# A minibinder on the helices and loops of SoxA

The surface covered by the binder was a patchwork of short helical stretches and loops, with hydrophobic side chains lying beside charged ones. It belonged to SoxA, a subunit of L-cysteine S-thiosulfotransferase from Pseudomonadota. All structures and changes in binding described here came from computation, not from experiment.

Target sequence: MKKTVTAVALLCALSSTAIAPTFAADDDEAARLKAIEEYRKQIADGNPSDLLAMEGEELWRTPYGPKNQSLEQCDLGLGPGVVKGAAAKLPRYFPDTGKVEDLESRLMTCMERLQGVERQKVIDSPWRKGEKLRMDKIVAYIVTESNGEKIDVDMSHPKMKEMYELGKRMFFYRTGPFDFSCATCHGKDGQRIRLQELPNLTKHEGAAAGWGSWPAYRVSNSQFWTMQMRLNDCFRQQRTAEPIYGSDATIALSVYMAANGNGGVMLTPGIKR

Starting binder, 72 residues: MTAEEHLKWIKKNFKKAVKKNSLDAMLKAFGSLLFLLFGENYSKKPVKLIKKYEKKMRKVFKKKGYDVDDYV

This is the structural model for those sequences.
């Protein structure tokens, strides 16, 4: 009996023929509201990334590259040109590429297809220069448009489940000369480095806070950093080979962190030390 | 060293760890394999290759009465 009520409950949102579905209380709602309040205090004097995001919006709408097209037909997962809320649902599976893509990988796909910007030129560009800087501004715009949105990565597709398991493996397996893993720093509650308490990215609360606050402005160096840049910096800090920008390693780690944080809130662009 | 040479070296170290029943050396070689295959996009079939090595590693752990997941 309840199996048929589930199907009718979906139709009841579109019709009145069934007993109204009982919506489960959102266990994260109070935590999201509290995090939003803290974020509002943090940006009370303005978000340092606002100018970069304004430039990014202009770049999104401006024809560019050999193909002389804007990104307004880019599908970030909610349909062509839909930016609002899109970052909160990434990484995701994209049928057109047959791949799981994070925001930056998907943006590189759109820039290549619409604008003729070679993916490898973005990957090889130095940080904060050329095609990578141009993309960072667009990233700032896109994540601004998901500020306050629920983290909601769709884990139903088999390729998303595979990437989650890969990301989990990469999070816990040790490598490099220090014999560290991501979990060495981010696998326990209350871990601290310098003046910062590190989020436990293996737990829902820590993953929601950690994932939901990136991309972010870094106060220590006055720079906006994307998640790909942050992950690369973590590998560099551990004296391990930096993963290729947009590699499956970085996307898998992003799926692991984002899915663990599902139900949290995007508070982007973040502010970090 | 080329990525191909690095892969051969990792495979050799994994085989050595299996022969010696060294669980720690096996974990280290497996971690290096993960990051080579997926961080550098080296192999066209990285998922198949990693599953092969993980299965072998878990089998060795199980024979000694251990679960890999407790030791990562």
């Amino acid at each position: 009996m309840k199996k048929t009520v589930t199907a009718v409950a979906l139709l009841c949102a579109l019709s009145s023929t069934a007993i109204a579905p009982t919506f489960a209380a959102d266990d994260d709602e109070a935590a999201r509201l509290k995090a939003i309040e803290e974020y509002r205090k943090q940006i009370a004097d303005g978000n340092p990334s606002d100018l970069l995001a304004m430039e990014g919006e202009e770049l999104w709408r401006t024809p560019y590259g050999p193909k002389n097209q804007s990104l307004e037909q880019c599908d970030l997962g909610l349909g062509p040109g839909v930016v609002k809320g899109a970052a909160a649902k990434l990484p995701r599976y994209f049928p057109d590429t047959g791949k799981v893509e994070d925001l930056e990988s998907r943006l590189m796909t759109c820039m290549e297809r619409l604008q003729g910007v070679e993916r490898q030129k973005v990957i090889d560009s130095p940080w904060r220069k050329g095609e990578k800087l141009r993309m960072d501004k667009i990233v700032a715009y896109i994540v601004t448009e998901s500020n306050g949105e629920k983290i909601d990565v769709d884990m139903s597709h088999p390729k998303m489940k595979e990437m989650y398991e890969l990301g989990k493996r990469m999070f816990f397996y040790r490598t490099g000369p220090f014999d560290f893993s991501c979990a060495t720093c981010h696998g326990k509650d209350g871990q601290r480095i310098r003046l910062q308490e590190l989020p436990n990215l293996t737990k829902h609360e820590g993953a929601a806070a950690g994932w939901g606050s990136w991309p972010a402005y870094r106060v220590s160096n006055s720079q906006f950093w994307t998640m790909q840049m942050r992950l690369n910096d973590c590998f560099r800090q551990q004296r391990t080979a930096e993963p290729i920008y947009g590699s499956d390693a970085t996307i898998a780690l992003s799926v692991y962190m984002a899915a663990n944080g599902n139900g949290g809130v995007m508070l982007t662009p973040g502010i970090k030390r | 060293m080329t990525a191909e040479e690095h892969l051969k070296w990792i495979k050799k170290n994994f085989k050595k760890a299996v022969k010696k029943n060294s669980l720690d050396a096996m974990l280290k070689a497996f971690g290096s394999l993960l990051f080579l295959l997926f961080g550098e996009n080296y192999s066209k079939k990285p998922v198949k290759l990693i599953k092969k090595y993980e299965k072998k590693m878990r089998k060795v752990f199980k024979k000694k009465g251990y679960d890999v997941d407790d030791y990562v």

Most of the starting contacts came from helix 2 of the binder. Its L27, F30 and L34 lay against target Y173, while F35 and F38 covered a hydrophobic patch formed by target L166, M170, F235 and A249. Binder D24, K28 and E54 made salt bridges to target R174, D179 and R169, respectively. Each variant was built from, and compared with, the best design up to that point, called the parent sequence.

## The C-terminal end of helix 2

The first variant combined F35->K, F38->Y and N41->Q, and was predicted to strengthen binding greatly. Binder F35 had rested on target M170, T175 and F235. The lysine kept the contacts with M170 and F235, reached Y173, and hydrogen-bonded to the backbones of M170 and Y173. Lysine can suit such a site because its hydrocarbon stem covers nonpolar surface while its amine donates to carbonyls.

Binder Y38 retained the phenylalanine's contacts and added target M170 and a backbone hydrogen bond with D248. In the following loop, N41 had found no lasting partner, but the longer Q41 lay against target S247 and bonded to the side chain and backbone of D248. Elsewhere, binder H6 and W9 engaged target T175, and the D24 salt bridge was lost. The gain could not be assigned to any one mutation, and all three entered the parent sequence.

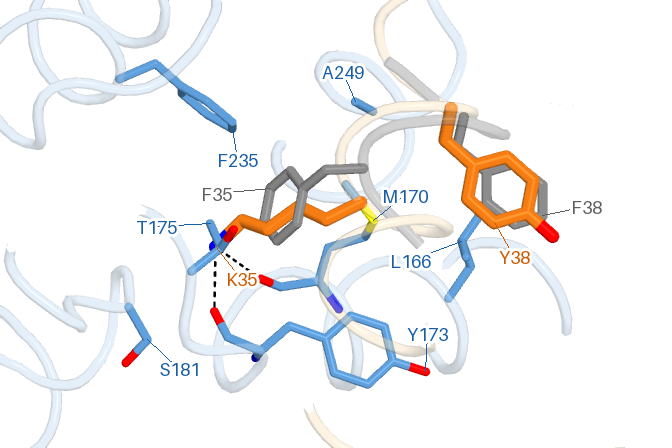
F38->Y and F35->K near target L166, M170, Y173 and F235, with old side chains in gray, new ones in orange and target residues in blue. Dashes in these pictures mark polar contacts in a single prediction; a bond that most other predictions lack is treated as absent in the text.

Together, L34->Y, L36->A and Y38->F were expected to hurt badly. In the parent, binder L34 and L36 only grazed target Y173 and A241, respectively, whereas Y38 sat on the hydrophobic patch. The variant could not be placed reliably, so the effects of a bulkier residue 34, a smaller residue 36 and the missing hydroxyl could not be separated.

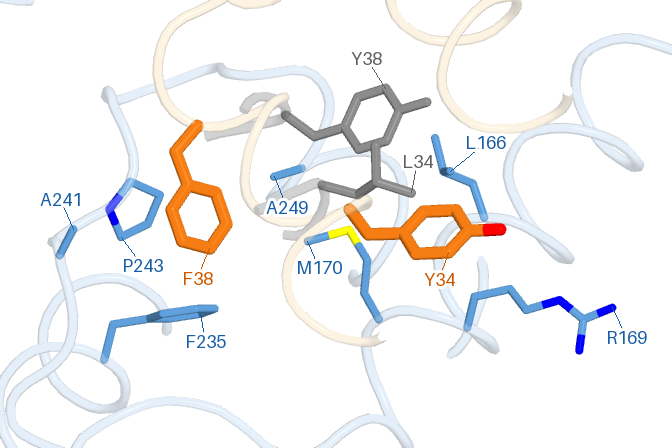
Y38->F and L34->Y with target L166, R169, M170 and A249.

With Y38->A and G39->P, the binder was far less likely to bind, by the model. No dependable complex emerged, but chemistry suggested two causes. Alanine could not cover target L166 and M170 as the ring had. Proline, which lacks an amide hydrogen and restricts the backbone, might have disrupted the backbone hydrogen bond between binder G39 and target I244.

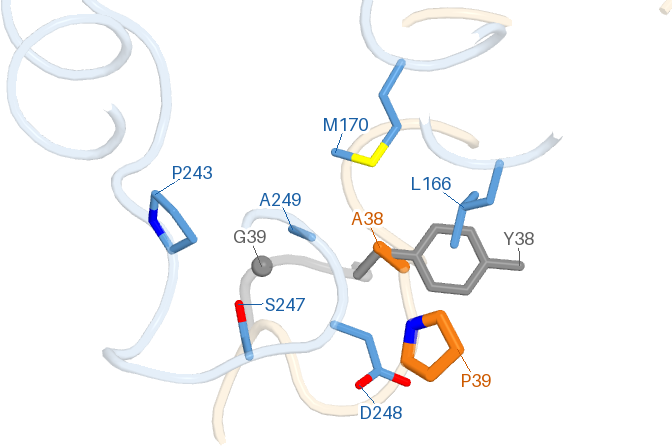
Y38->A and G39->P beside target L166, M170, P243 and A249.

Pairing W9->S with Y38->N was predicted to destabilize the complex severely. Binder W9, in helix 1, had lain across target T175, G176 and P177. Both mutations replaced a broad aromatic ring with a small polar group, probably giving up buried surface at separate sites, although the variant's position was too uncertain to confirm this.

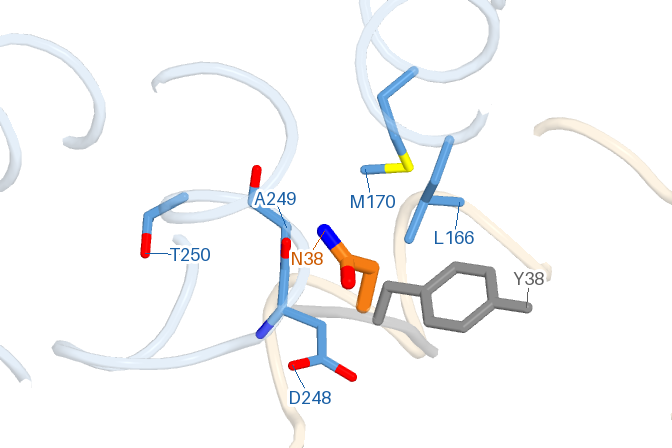
Y38->N, overlaid on the parent's pose, near target L166, M170, D248 and A249.

The combination of K28->E, Y38->L and G39->M was predicted to be very harmful. The model found no convincing arrangement for it. Binder K28 had formed a salt bridge with target D179, so glutamate could have turned attraction into repulsion, even with the positive target R174 nearby. Leucine kept position 38 hydrophobic but removed its flat ring, and methionine added bulk where there had been no side chain.

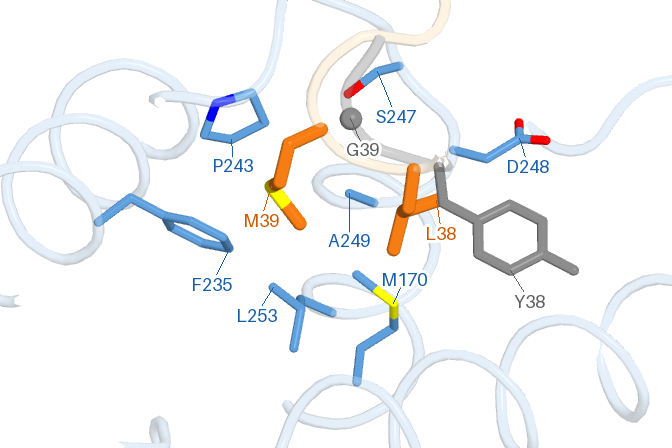
Y38->L and G39->M, overlaid on the parent's pose, among target M170, F235, P243 and A249.

## The N terminus and the turn after helix 2

A variant carrying T2->V, A3->W and G39->M was predicted to weaken binding sharply. Binder T2 and A3 had only brushed target A241, and G39 had bonded through its backbone to target I244. Either tryptophan or methionine might have crowded this target loop, but without a trustworthy structure the cause remained open.

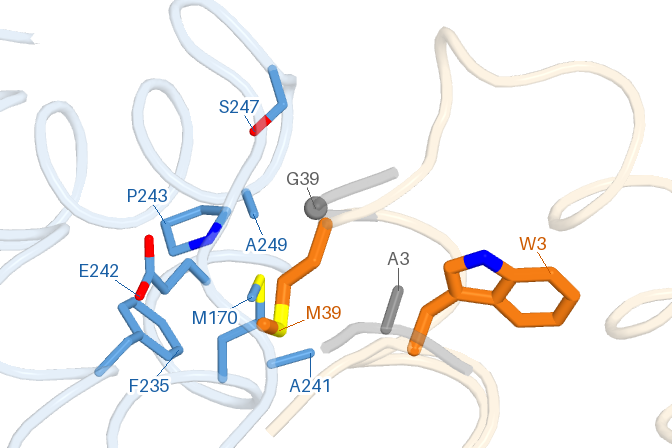
G39->M and A3->W near target F235, A241, E242 and P243.

A3->T with Y42->A was also expected to hurt a great deal, and left the binder's placement unresolved. Binder Y42, in the loop after helix 2, had spread over target R119, I123, I244, G246 and S247. Losing that ring seemed a likelier cause than altering the peripheral A3, though neither mutation was tried alone.

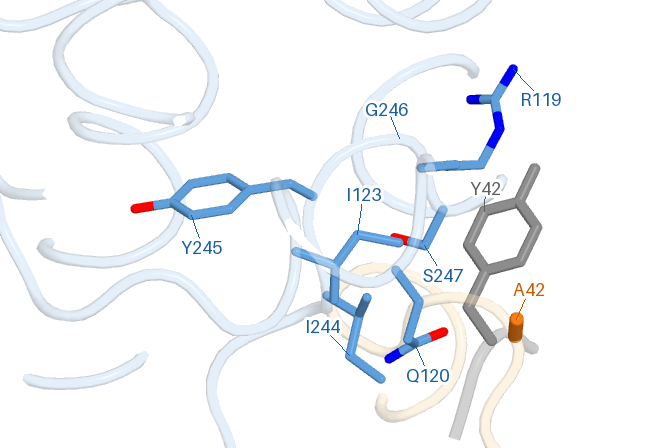
Y42->A, overlaid on the parent's pose, with target R119, I123, I244, G246 and S247.

## Helix 1 and the face of helix 2

On its own, K28->N was predicted to destabilize the complex substantially. The short, neutral asparagine lost the salt bridge to target D179 and made no persistent contact in its place. The binder moved: its L34 met target M170 and its L37 met D248 and A249, while M1 left target P177 and T240 and H6 lost its hydrogen bond to T175. The lysine's charge and reach therefore seemed to help hold the binder in register, outweighing any repulsion from target R174.

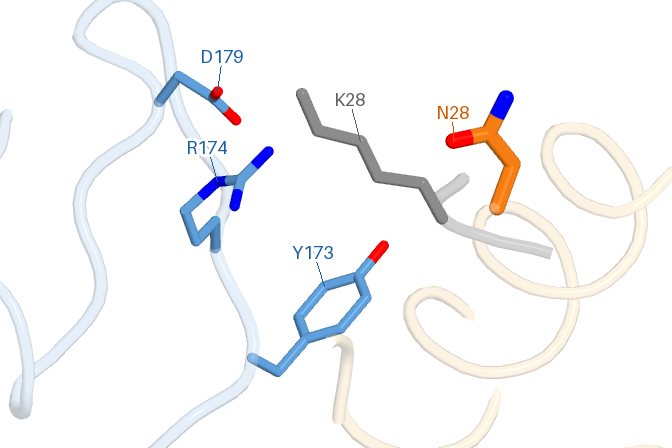
K28->N next to target Y173, R174 and D179.

H6->F, K35->F and Q41->N made a variant that was less likely to bind, by the model. Binder H6 had hydrogen-bonded to target T175 and the backbone of A241, and phenylalanine stayed near that site without being able to do either. F35 covered the hydrophobic patch but gave up the lysine's bonds to the target backbone, and N41 no longer reached target D248. The binder's D24 salt bridge returned, while its S32 lost a bond to the backbone of target R174. The decline plausibly reflected the combined loss of hydrogen bonds.

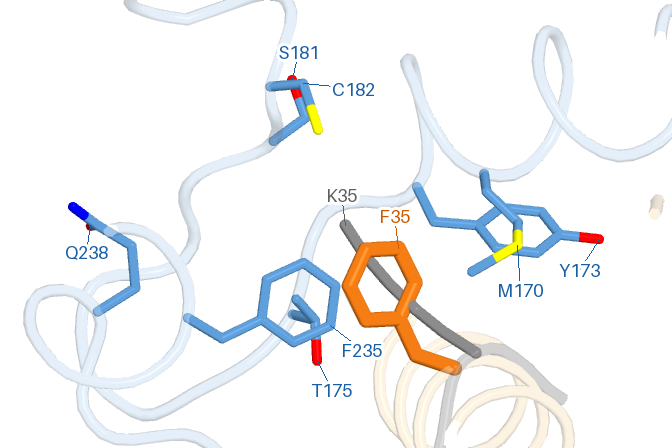
K35->F among target M170, Y173, T175 and F235.

The model predicted much weaker binding for M1->Y, W9->T and S43->L together. Binder M1 had rested on target P177, R239 and T240, and S43 had only skimmed I244. No reliable structure was obtained. As with the earlier serine, threonine at position 9 was probably too small to cover target T175 to P177, but the other mutations may have contributed.

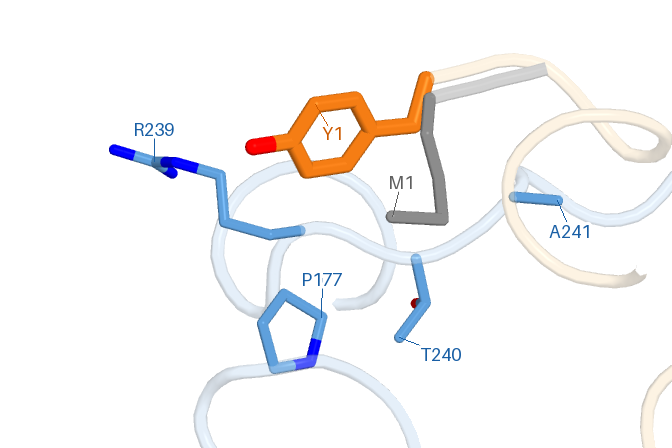
M1->Y, overlaid on the parent's pose, by target P177, R239, T240 and A241.

T2->I, K35->L and G39->F were predicted to be strongly harmful as a set. Binder I2 stayed marginal, as threonine had been. L35 touched target M170, Y173 and T175 but lost F235 and the lysine's hydrogen bonds. F39 kept the backbone bond to target I244 and gained contacts with F235, A241, E242, P243 and A249. Meanwhile, binder H6 and W9 stopped lying against target T175, and M1 left P177. The new ring may have been accommodated at the expense of the binder's N-terminal contacts, a reminder that extra contacts at one position need not improve the whole interface.

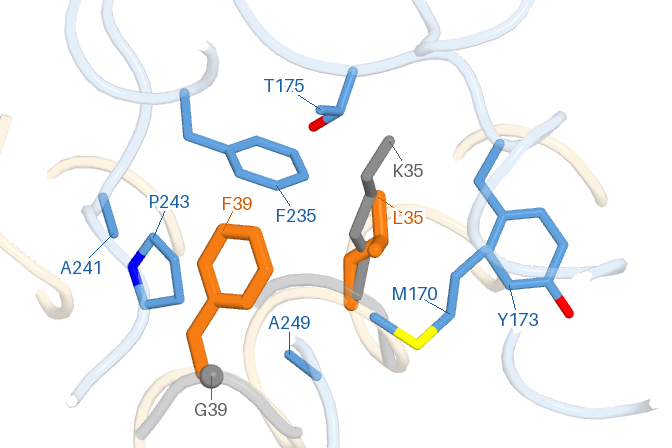
G39->F and K35->L with target M170, Y173, F235, A241 and P243.

## Along helix 2 and into the loop

G39->S with E40->Q was predicted to stabilize the complex. Binder S39 preserved the backbone bond to target I244 and added a contact with P243. Binder E40 had only loosely approached target A241, E242 and I244, whereas Q40 hydrogen-bonded to the backbone of E242. Serine may have been small enough to fit without crowding, and glutamine supplied a donor while removing a negative charge near an acidic residue. Their shares of the gain were unknown, and both joined the parent sequence.

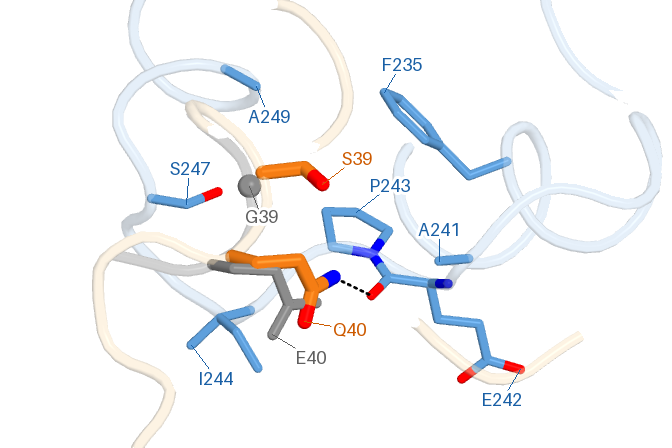
G39->S and E40->Q alongside target A241, E242, P243 and I244.

The single mutation G31->R was expected to help. Glycine had scarcely reached target Y173, but arginine lay against it. A cation–π interaction was one possible reason, and arginine also favors a helix more than glycine does. Elsewhere, the backbone of binder S39 gained a hydrogen bond to target S247, and K28 eased away from target R174. R31 was carried forward.

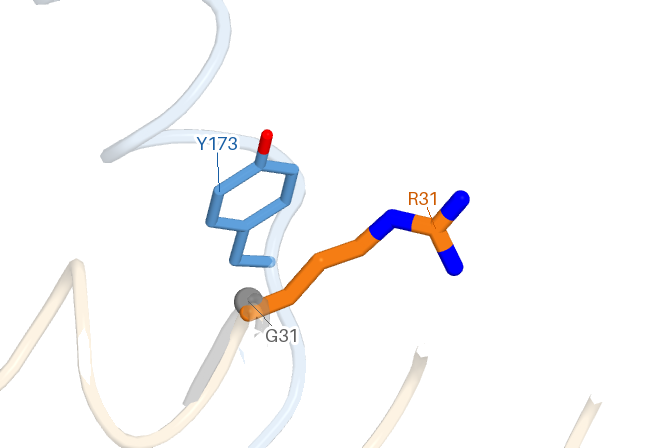
G31->R beside target Y173.

Y38->F, tried alone, was predicted to weaken binding. The phenylalanine touched the same target residues, L166, M170 and A249, and kept the backbone bonds with D248 and A249. The only contact lost was between binder Y42 and target G246. The comparison favored the tyrosine hydroxyl, but the contacts did not explain why.

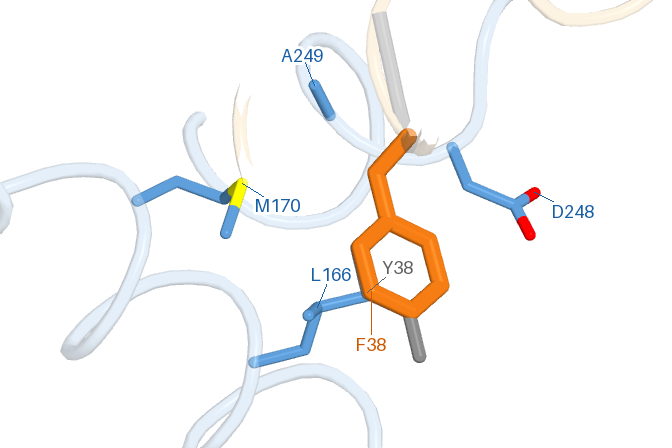
Y38->F with target L166, M170, D248 and A249.

## The whole interface

The best design was the G31->R variant, which also carried F35->K, F38->Y, G39->S, E40->Q and N41->Q. It had a confidently modelled interface and was predicted to bind far more strongly than the starting binder.

Final sequence: MTAEEHLKWIKKNFKKAVKKNSLDAMLKAFRSLLKLLYSQQYSKKPVKLIKKYEKKMRKVFKKKGYDVDDYV

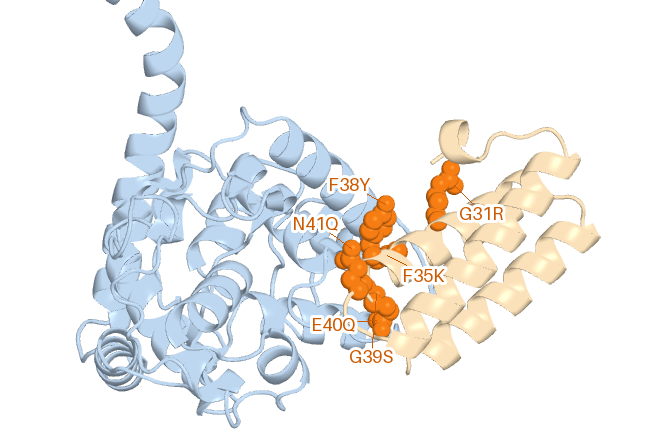
The final complex, with the target in pale blue, the binder in pale orange and the side chains that differ from the start as orange spheres.

Against this surface, the predictions favored hydrophobic coverage combined with hydrogen bonds to the target's backbone. Single mutations gave the clearest evidence: lysine at binder position 28 for target D179, arginine at 31 against Y173, and tyrosine at 38 over L166, M170 and A249.

Grouped mutations supported lysine at binder position 35, bonding to the backbones of target M170 and Y173, a small serine at 39 beside P243, and glutamines at 40 and 41 for the E242 backbone and D248. They also favored keeping binder H6 and W9 at the target's T175 loop, and Y42 over I123 and I244.

The changes to avoid, by these predictions, were removing the positive charge at binder position 28 and replacing the tyrosine at 38. Less certainly, since each came with other mutations, the model disfavored a purely hydrophobic residue at 35, proline or a bulky side chain at 39, and small residues in place of the rings at 9 and 42.